Client: The target is a SnoaL-like domain-containing protein from Cellvibrionales.

Target sequence: MNNSQATAIIDEYLEALVAGDLDRVLALYADDATVEDPVGSPPLQGREALSAFYQVAVDSVSAAHTLGPVRCAGNEFTVPFAIEASLGAKVAIEIIDHFVVNEAGKITAMRAFWSKENVRPL

Starting minibinder: QEEREEALKELEELIEEYKRKLKEKSDPSDAIYFLPFFGQKIIMRIIRLAYLSDNPGTSPEERRKVYNEIASKIYKELFEEFGELLEKR

Co-folded model of the target and the binder:
Amino acid sequence: MNNSQATAIIDEYLEALVAGDLDRVLALYADDATVEDPVGSPPLQGREALSAFYQVAVDSVSAAHTLGPVRCAGNEFTVPFAIEASLGAKVAIEIIDHFVVNEAGKITAMRAFWSKENVRPL
Amino acid sequence: QEEREEALKELEELIEEYKRKLKEKSDPSDAIYFLPFFGQKIIMRIIRLAYLSDNPGTSPEERRKVYNEIASKIYKELFEEFGELLEKR
Repeated sequence: MNNSQATAIIDEYLEALVAGDLDRVLALYADDATVEDPVGSPPLQGREALSAFYQVAVDSVSAAHTLGPVRCAGNEFTVPFAIEASLGAKVAIEIIDHFVVNEAGKITAMRAFWSKENVRPL
Repeated sequence: QEEREEALKELEELIEEYKRKLKEKSDPSDAIYFLPFFGQKIIMRIIRLAYLSDNPGTSPEERRKVYNEIASKIYKELFEEFGELLEKR
């Protein structure tokens, strides 16, 4: 994959999250994809788990934007971005996502790198 | 039936454990980071409970709407309780 393809994925991902459009987020994923968010937490797998996870995300996220360009290698890419979310308190979180993409252009694995040091109260 | 009741009890215990541990967090950033470690376990339990409660012929889309609604309600309650704790700190 190339930078244009990876950029198209993250732009749709962030746009769908902010729009509250669960189906658009899920459409980016392969049926049997995994999500580990943040890295170190119990990974979720499959359409049902991702749907429940991203339902909470679309309900909570109010703004998102990239913090820099994608980095592609093989069928994988990383991208730095920030979200603003209401998670009991309004916060900004700066995240680096890692995505693995299959030949059909669907995400098969996502790992989100962030910790409490990346959380800023708003 | 017995499995469903056990799964429900396990979910309730997990939610109460999360609420108790949330009260132990010293700052908002740590509490926000902590949420998904329990939240993802809660999601797994909600999905299991939905499968144990399904009728024959329930479509994947119908099942997904049910557990998404349950997950949203649980998270909304947890977020509200967390917000109240922050106001008291």

Consultant: All structures and outcomes here are computed predictions of how the chains fit together, not measurements.

Client: The first mutant carries P36L, F37K, Y75F and G83Q. On the target, P36 touches P38 and W114, F37 covers P38, G40 and S41, Y75 meets V56, and G83 grazes G88. Would these swaps tighten or loosen the predicted grip?

Consultant: Tighten it greatly, making this the best design so far. L36 bridges the target's L87 and W114, K37 keeps only P38, F75 stays on V56, and Q83 rests on G88. Leucine plausibly fills that hydrophobic patch better than proline, though no swap is isolated.

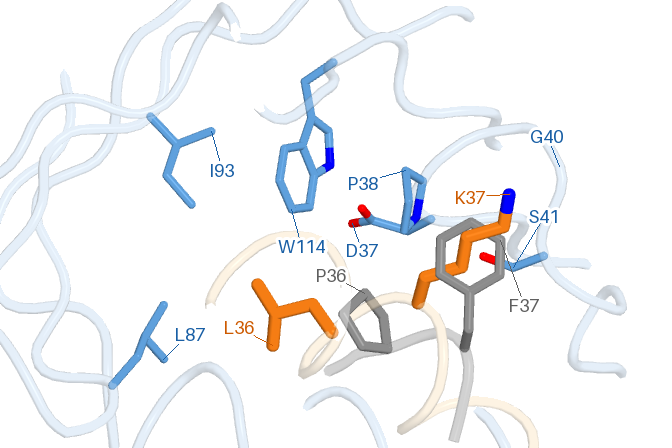
P36L and F37K near the target's P38, L87 and W114, with old side chains gray, new ones orange and target residues blue. These views use one predicted model apiece and draw its polar contacts as dashes; some don't hold up in repeat predictions, and the text doesn't count them.

Client: Y33 lies against the target's P38, W114, S115 and K116, while L35 brushes L87 and L86 brushes G88 and A89. Do Y33V, L35A and L86F strengthen the hold?

Consultant: No, predicted binding gets much weaker, with no reliable placement of the binder. Valine probably cannot cover the surface that tyrosine's ring does.

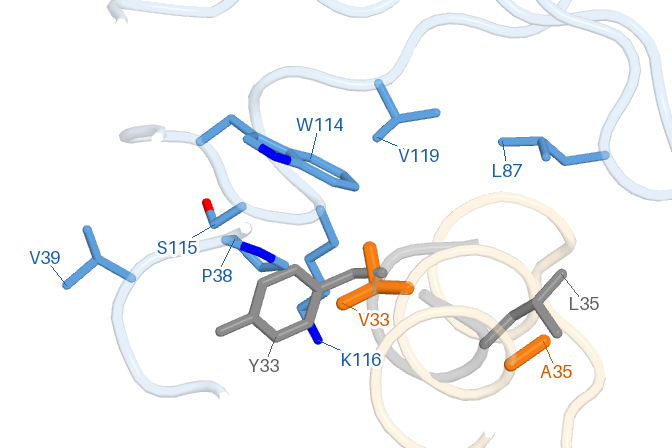
Y33V and L35A near the target's P38, L87, W114 and K116.

Client: Take S29D, I32V, Y67F and N68P. On the target, S29 hydrogen-bonds to V119's backbone, I32 touches L87, V91 and V119, Y67 touches E48, and N68 hydrogen-bonds to S51 and A52. Does the binder become less sticky?

Consultant: Yes, far less sticky in the prediction. D29 and P68 lose those hydrogen bonds, V32 loses the target's L87, and F67 keeps E48. Proline may also strain the binder's third helix.

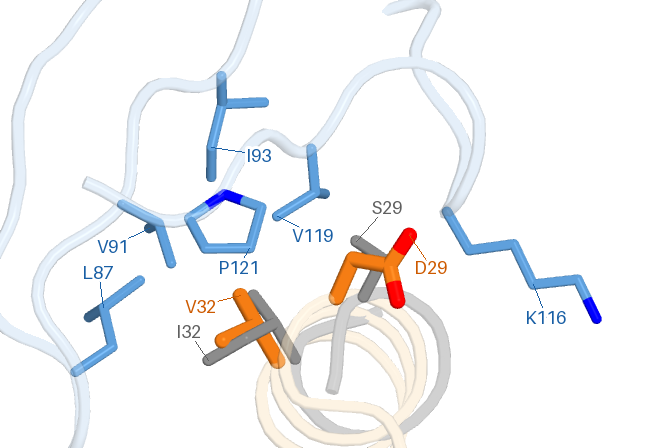
I32V and S29D near the target's L87, V91 and V119.

Client: Q40 hydrogen-bonds to the backbone of the target's D37, R64 touches E48, and A71 skims A52 and V56. Claim: a mutant with Q40R, R64D and A71L binds about as well as the best design so far. True or false?

Consultant: False; it is predicted to bind far worse, and its position is uncertain. Aspartate could repel the target's E48, and the larger residues may crowd the interface.

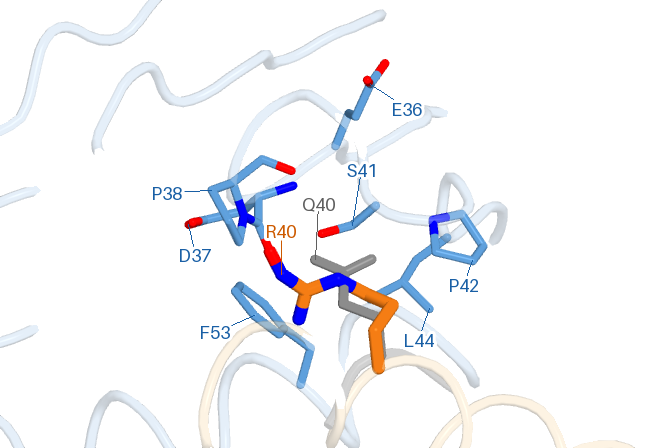
Q40R near the target's D37, S41 and L44.

Client: I32 touches the target's L87, V91 and V119, I47 touches E48 and A49, and N68 hydrogen-bonds to S51 and A52. Would I32V, I47V and N68T tighten or loosen the grip?

Consultant: Tighten it, by prediction, so all three carry forward. V32 keeps the target's V91 and V119, V47 keeps both partners, and T68 rests on S51 and Q55. The binder's A71 now meets the target's A52, so smaller side chains may let the helices settle closer. I32V evidently need not be harmful.

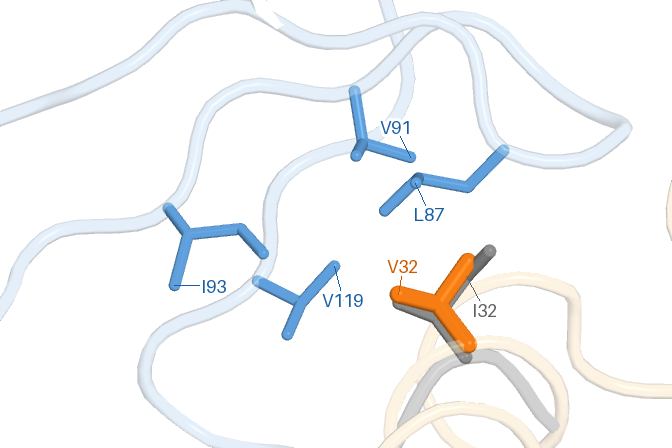
I32V near the target's L87, V91 and V119.

Client: S29 hydrogen-bonds to the target's V119, K76 has no lasting contact, and L86 grazes G88 and A89. Do S29V, K76A and L86I strengthen the hold?

Consultant: No, modelled binding gets weaker. V29 trades the hydrogen bond for contact with the target's K116, V119 and P121, I86 meets A89, and A76 stays clear. These contacts don't single out a cause.

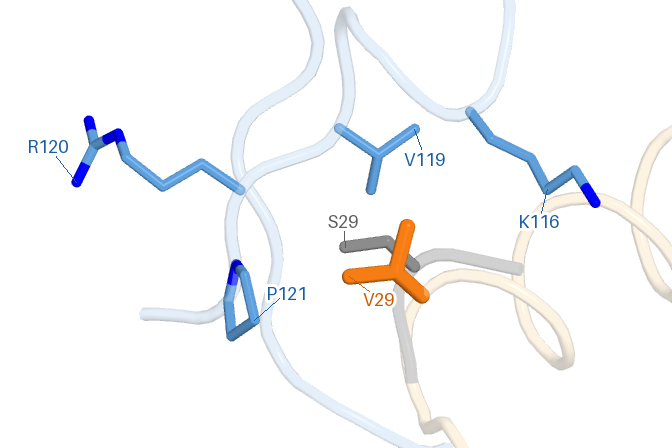
S29V near the target's K116, V119 and P121.

Client: D30 touches the target's K116, F79 spans V56 and L87, and F82 covers G88 and A89. With D30T, F79P and F82Y, is the binder less sticky?

Consultant: Yes, much less, as computed, and no dependable complex emerges. Proline likely disturbs the helix while removing a hydrophobic contact, and threonine gives up a negative charge beside the target's lysine.

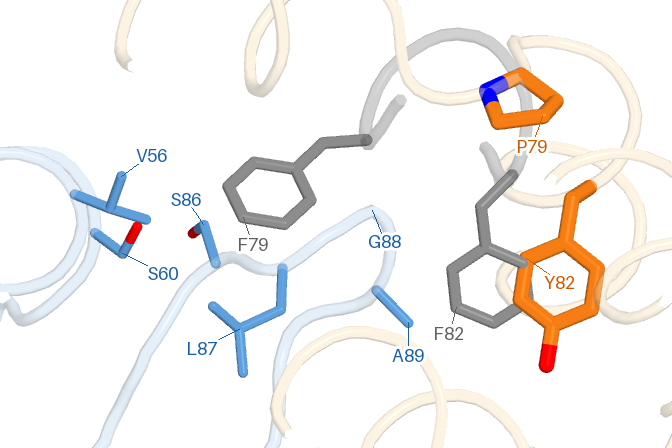
F79P and F82Y near the target's V56, L87 and G88, with the mutant laid onto the earlier design's pose.

Client: K73 has no regular partner, and L86 skims the target's G88 and A89. Claim: K73A with L86I leaves binding about equal. True or false?

Consultant: True, about equal in the prediction, so neither is kept. I86 meets the target's A89 and A73 stays clear. This suggests the earlier loss with L86I owed more to S29V or K76A.

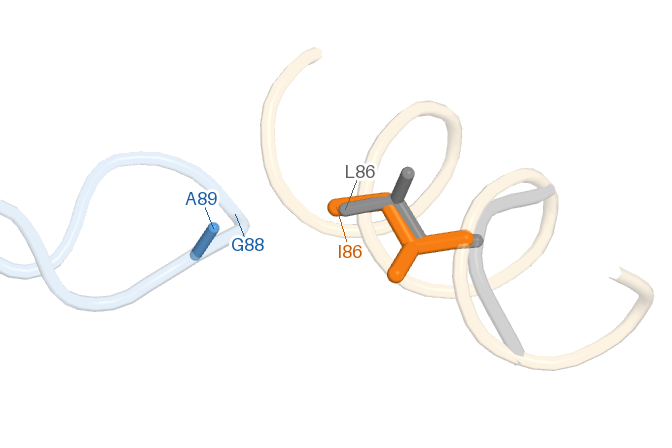
L86I beside the target's G88 and A89.

Client: K37 touches the target's P38, R64 touches L22 and S51 and forms a salt bridge with D23, and F82 covers G88 and A89. Would K37Y, R64Y and F82Q tighten or loosen the grip?

Consultant: Loosen it sharply, the prediction says, leaving no trustworthy arrangement. Tyrosine cannot replace arginine's charge near the target's acidic residues, and glutamine may cover the G88 loop poorly.

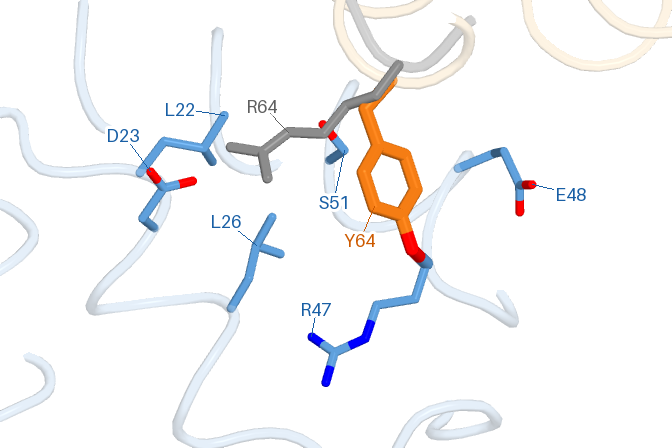
R64Y near the target's L22, D23, E48 and S51.

Client: S29 hydrogen-bonds to the target's V119, and I43 sits against L44, A52 and F53. Do S29N and I43F strengthen the hold?

Consultant: No, predicted binding stays roughly where it was, and both are set aside. N29 preserves the hydrogen bond and F43 additionally reaches the target's V56, while the binder's V32 loses V91. The hydrophobic patch seems to accept a ring without rewarding it.

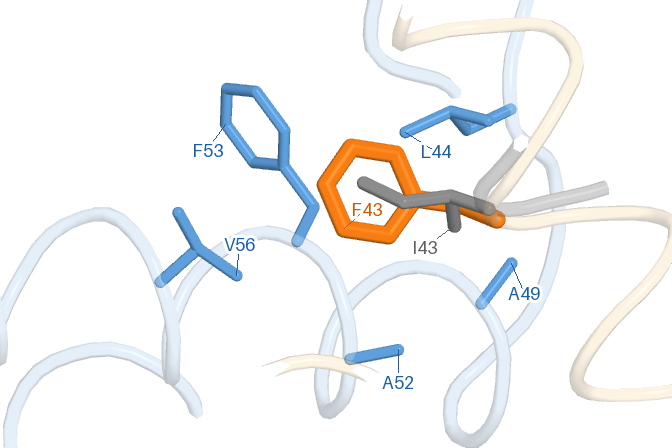
I43F among the target's L44, A52, F53 and V56.

Client: F79 spans the target's V56 and L87, and Q83 rests on G88. With F79M and Q83K, is the binder less sticky?

Consultant: No, it is expected to be about equally sticky, so the best design so far stands. M79 touches the target's L87 and G88, while K83 only grazes G88. Methionine probably supplies enough hydrophobic bulk to substitute.

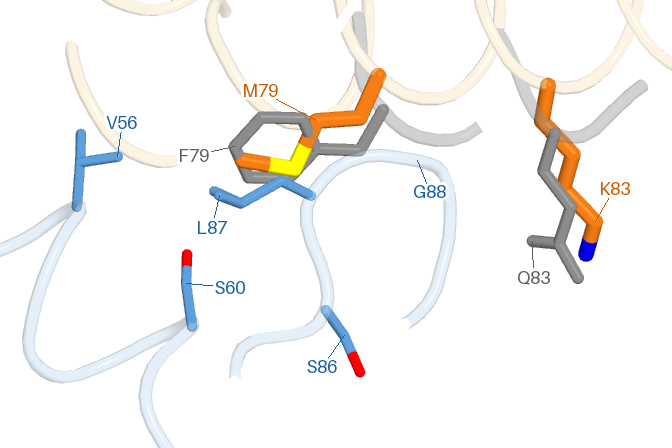
F79M and Q83K near the target's V56, L87 and G88.

Client: L35 brushes the target's L87, and F75 touches V56. Claim: L35R with F75Y leaves binding about equal. True or false?

Consultant: False; predicted binding is far worse, with no settled placement. Both add polarity near hydrophobic target residues, which may be costly. L35 might also support the binder's own fold.

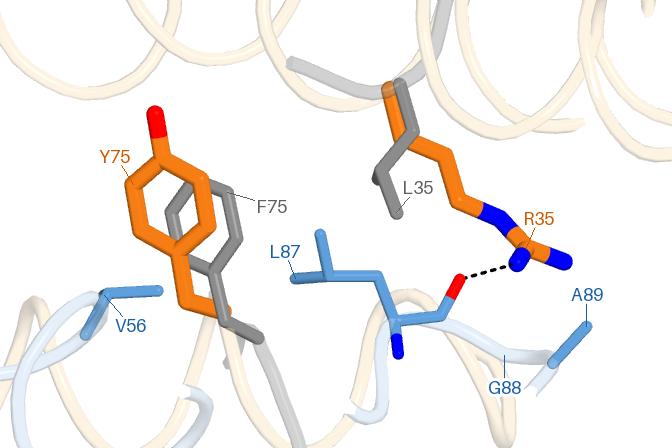
F75Y and L35R near the target's V56 and L87.

Client: K37 touches the target's P38, F38 has no lasting contact, and Y67 touches E48. Would K37F, F38N and Y67A tighten or loosen the grip?

Consultant: Tighten it in the prediction, giving a new best design so far. The restored F37 covers the target's P38, G40 and S41, N38 stays clear, and A67 skims E48 and A52. The binder's K41 gains the target's P42, though R64 loses its salt bridge to D23. A flat ring plausibly suits that loop better than lysine.

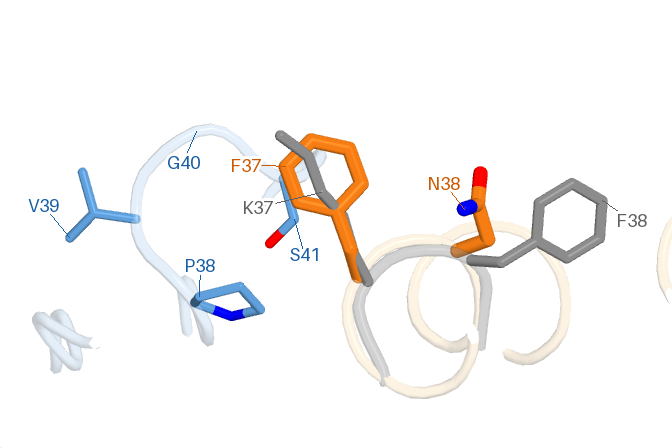
K37F and F38N near the target's P38, G40 and S41.

Client: On the target, L36 bridges L87 and W114, F37 covers P38, G40 and S41, V47 touches E48 and A49, and F82 covers G88 and A89. Do L36P, F37Y, V47A and F82L strengthen the hold?

Consultant: No, computed binding weakens. P36 exchanges the target's L87 for P38, Y37 loses P38, L82 loses A89, and A47 keeps its partners. The binder's Y51 also loses its hydrogen bond to E48. Thinner hydrophobic coverage is a likely cause.

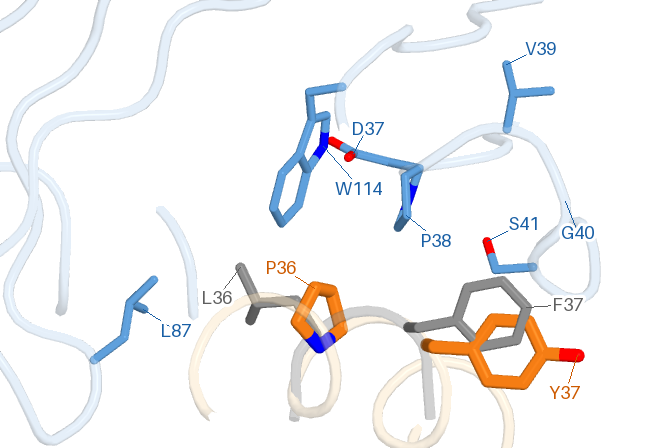
F37Y and L36P near the target's P38, S41, L87 and W114.

Client: D30 touches the target's K116, M44 touches P42, F75 meets V56, and Q83 meets G88. With D30S, M44F, F75L and Q83E, is the binder less sticky?

Consultant: Yes, far less sticky as modelled. S30 only brushes the target's K116 and F44 only brushes L44, while L75 and E83 keep their partners. The binder's S72 loses a hydrogen bond to D59. Removing the charge at position 30 may again contribute.

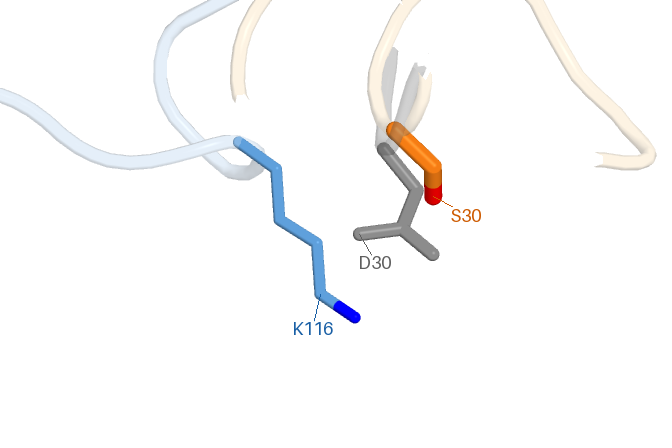
D30S beside the target's K116.

Client: S29 hydrogen-bonds to the target's V119. Q40 hydrogen-bonds to the backbone of V35 and P42 and touches D37, S41, L44 and F53. Claim: S29V with Q40P leaves binding about equal. True or false?

Consultant: False; this mutant is predicted to bind better, and both swaps are kept. V29 touches the target's K116, V119 and P121, and P40 nestles against P42 and L44. Nonpolar fit may outweigh the lost hydrogen bonds. S29V earlier appeared in a weaker mutant, which hints that Q40P helps, but the backgrounds differ.

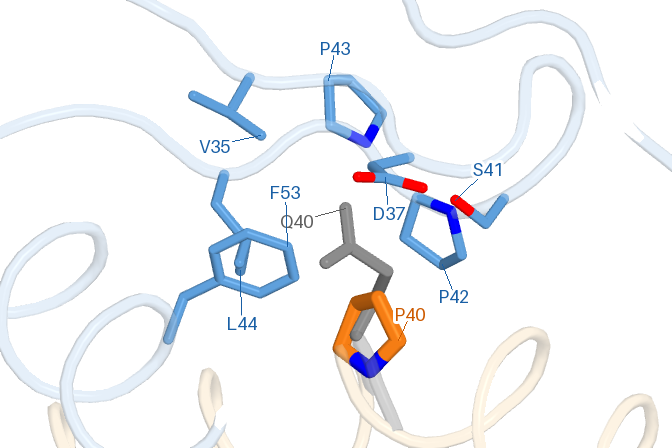
Q40P near the target's S41, P42 and L44.

Client: Q1 has no regular partner, R64 touches the target's E48 and hydrogen-bonds to S51, and L86 rests on A89. Would Q1S, R64E and L86I tighten or loosen the grip?

Consultant: Loosen it greatly, by prediction. E64 remains beside the target's E48, E64 and T68 lack the hydrogen bonds to S51, I86 only skims G88 and A89, and S1 stays clear. Since L86I was tolerated before, repulsion between the glutamates is the likeliest reason.

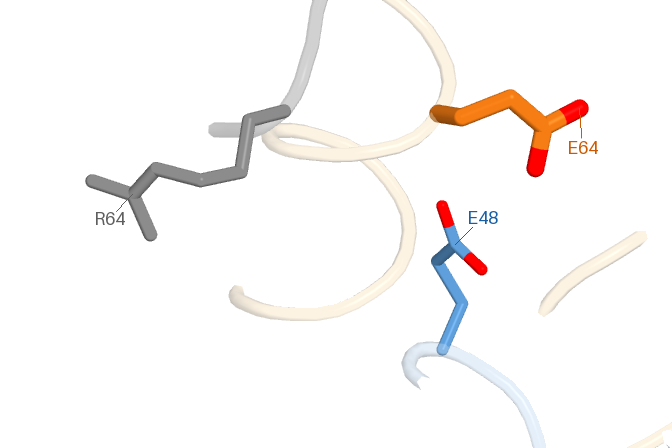
R64E beside the target's E48, with the old binder laid onto the new pose.

Client: L36 bridges the target's L87 and W114, F79 spans V56 and L87, and F82 covers G88 and A89. Do L36F, F79I and F82W strengthen the hold?

Consultant: No, expected binding stays about level, and none is kept. F36 adds the target's F53, I79 loses V56, and W82 keeps both partners. All remain hydrophobic, and gains may offset losses.

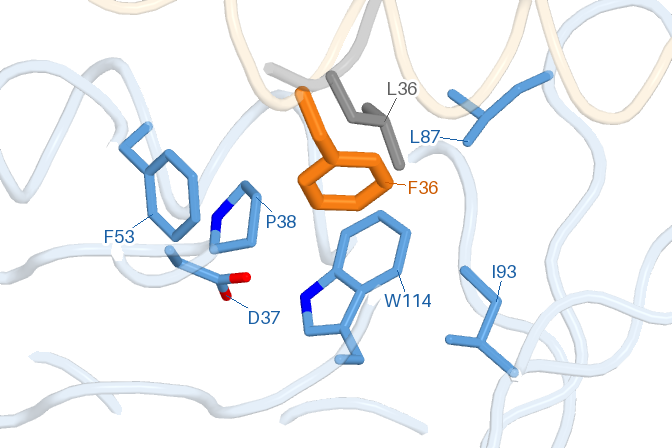
L36F near the target's F53, L87 and W114.

Client: V32 touches the target's L87 and V91, F37 covers P38, G40 and S41, and F79 spans V56 and L87. With V32R, F37S and F79T, is the binder less sticky?

Consultant: Yes, less sticky in the prediction. R32 shifts to the target's A89 and V91, S37 keeps only P38, and T79 only L87. Polar side chains probably cover these nonpolar surfaces less well.

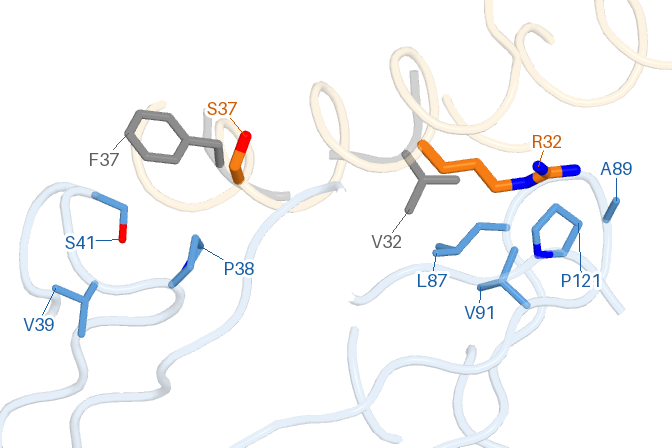
F37S and V32R near the target's P38, S41, L87 and V91.

Client: Which design is best overall?

Consultant: The one that adds S29V and Q40P, predicted to bind far better than the start: QEEREEALKELEELIEEYKRKLKEKSDPVDAVYFLLFNGPKIIMRIVRLAYLSDNPGTSPEERRKVATEIASKIFKELFEEFQELLEKR

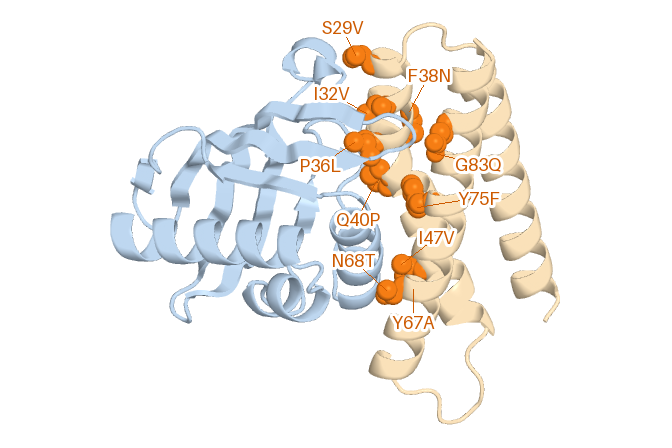
The final complex, with the target pale blue, the binder pale orange and side chains that differ from the start as orange spheres.

Client: What does this target want from a binder?

Consultant: The predictions favor two largely hydrophobic helical faces with polar anchors, although grouped swaps leave individual credit uncertain. On the binder's second helix, they favor valine at 29 and 32 near the target's V119 and V91, Y33 against W114, leucine or phenylalanine at 36 beside L87, and F37 over the P38 loop. Compact P40 and a hydrophobic residue at 43 suit the target's L44.

On the third helix, they favor F75 on the target's V56, a sizeable hydrophobic residue at 79, and phenylalanine or tryptophan at 82 over G88 and A89. The polar anchors are D30 paired with the target's K116, R63 and R64 beside E48, and T68 bonded to S51.

They disfavor acidic residues at binder position 64, losing D30, Y33 or L35, proline at 68 or 79, and making positions 32, 75, 79 or 82 more polar.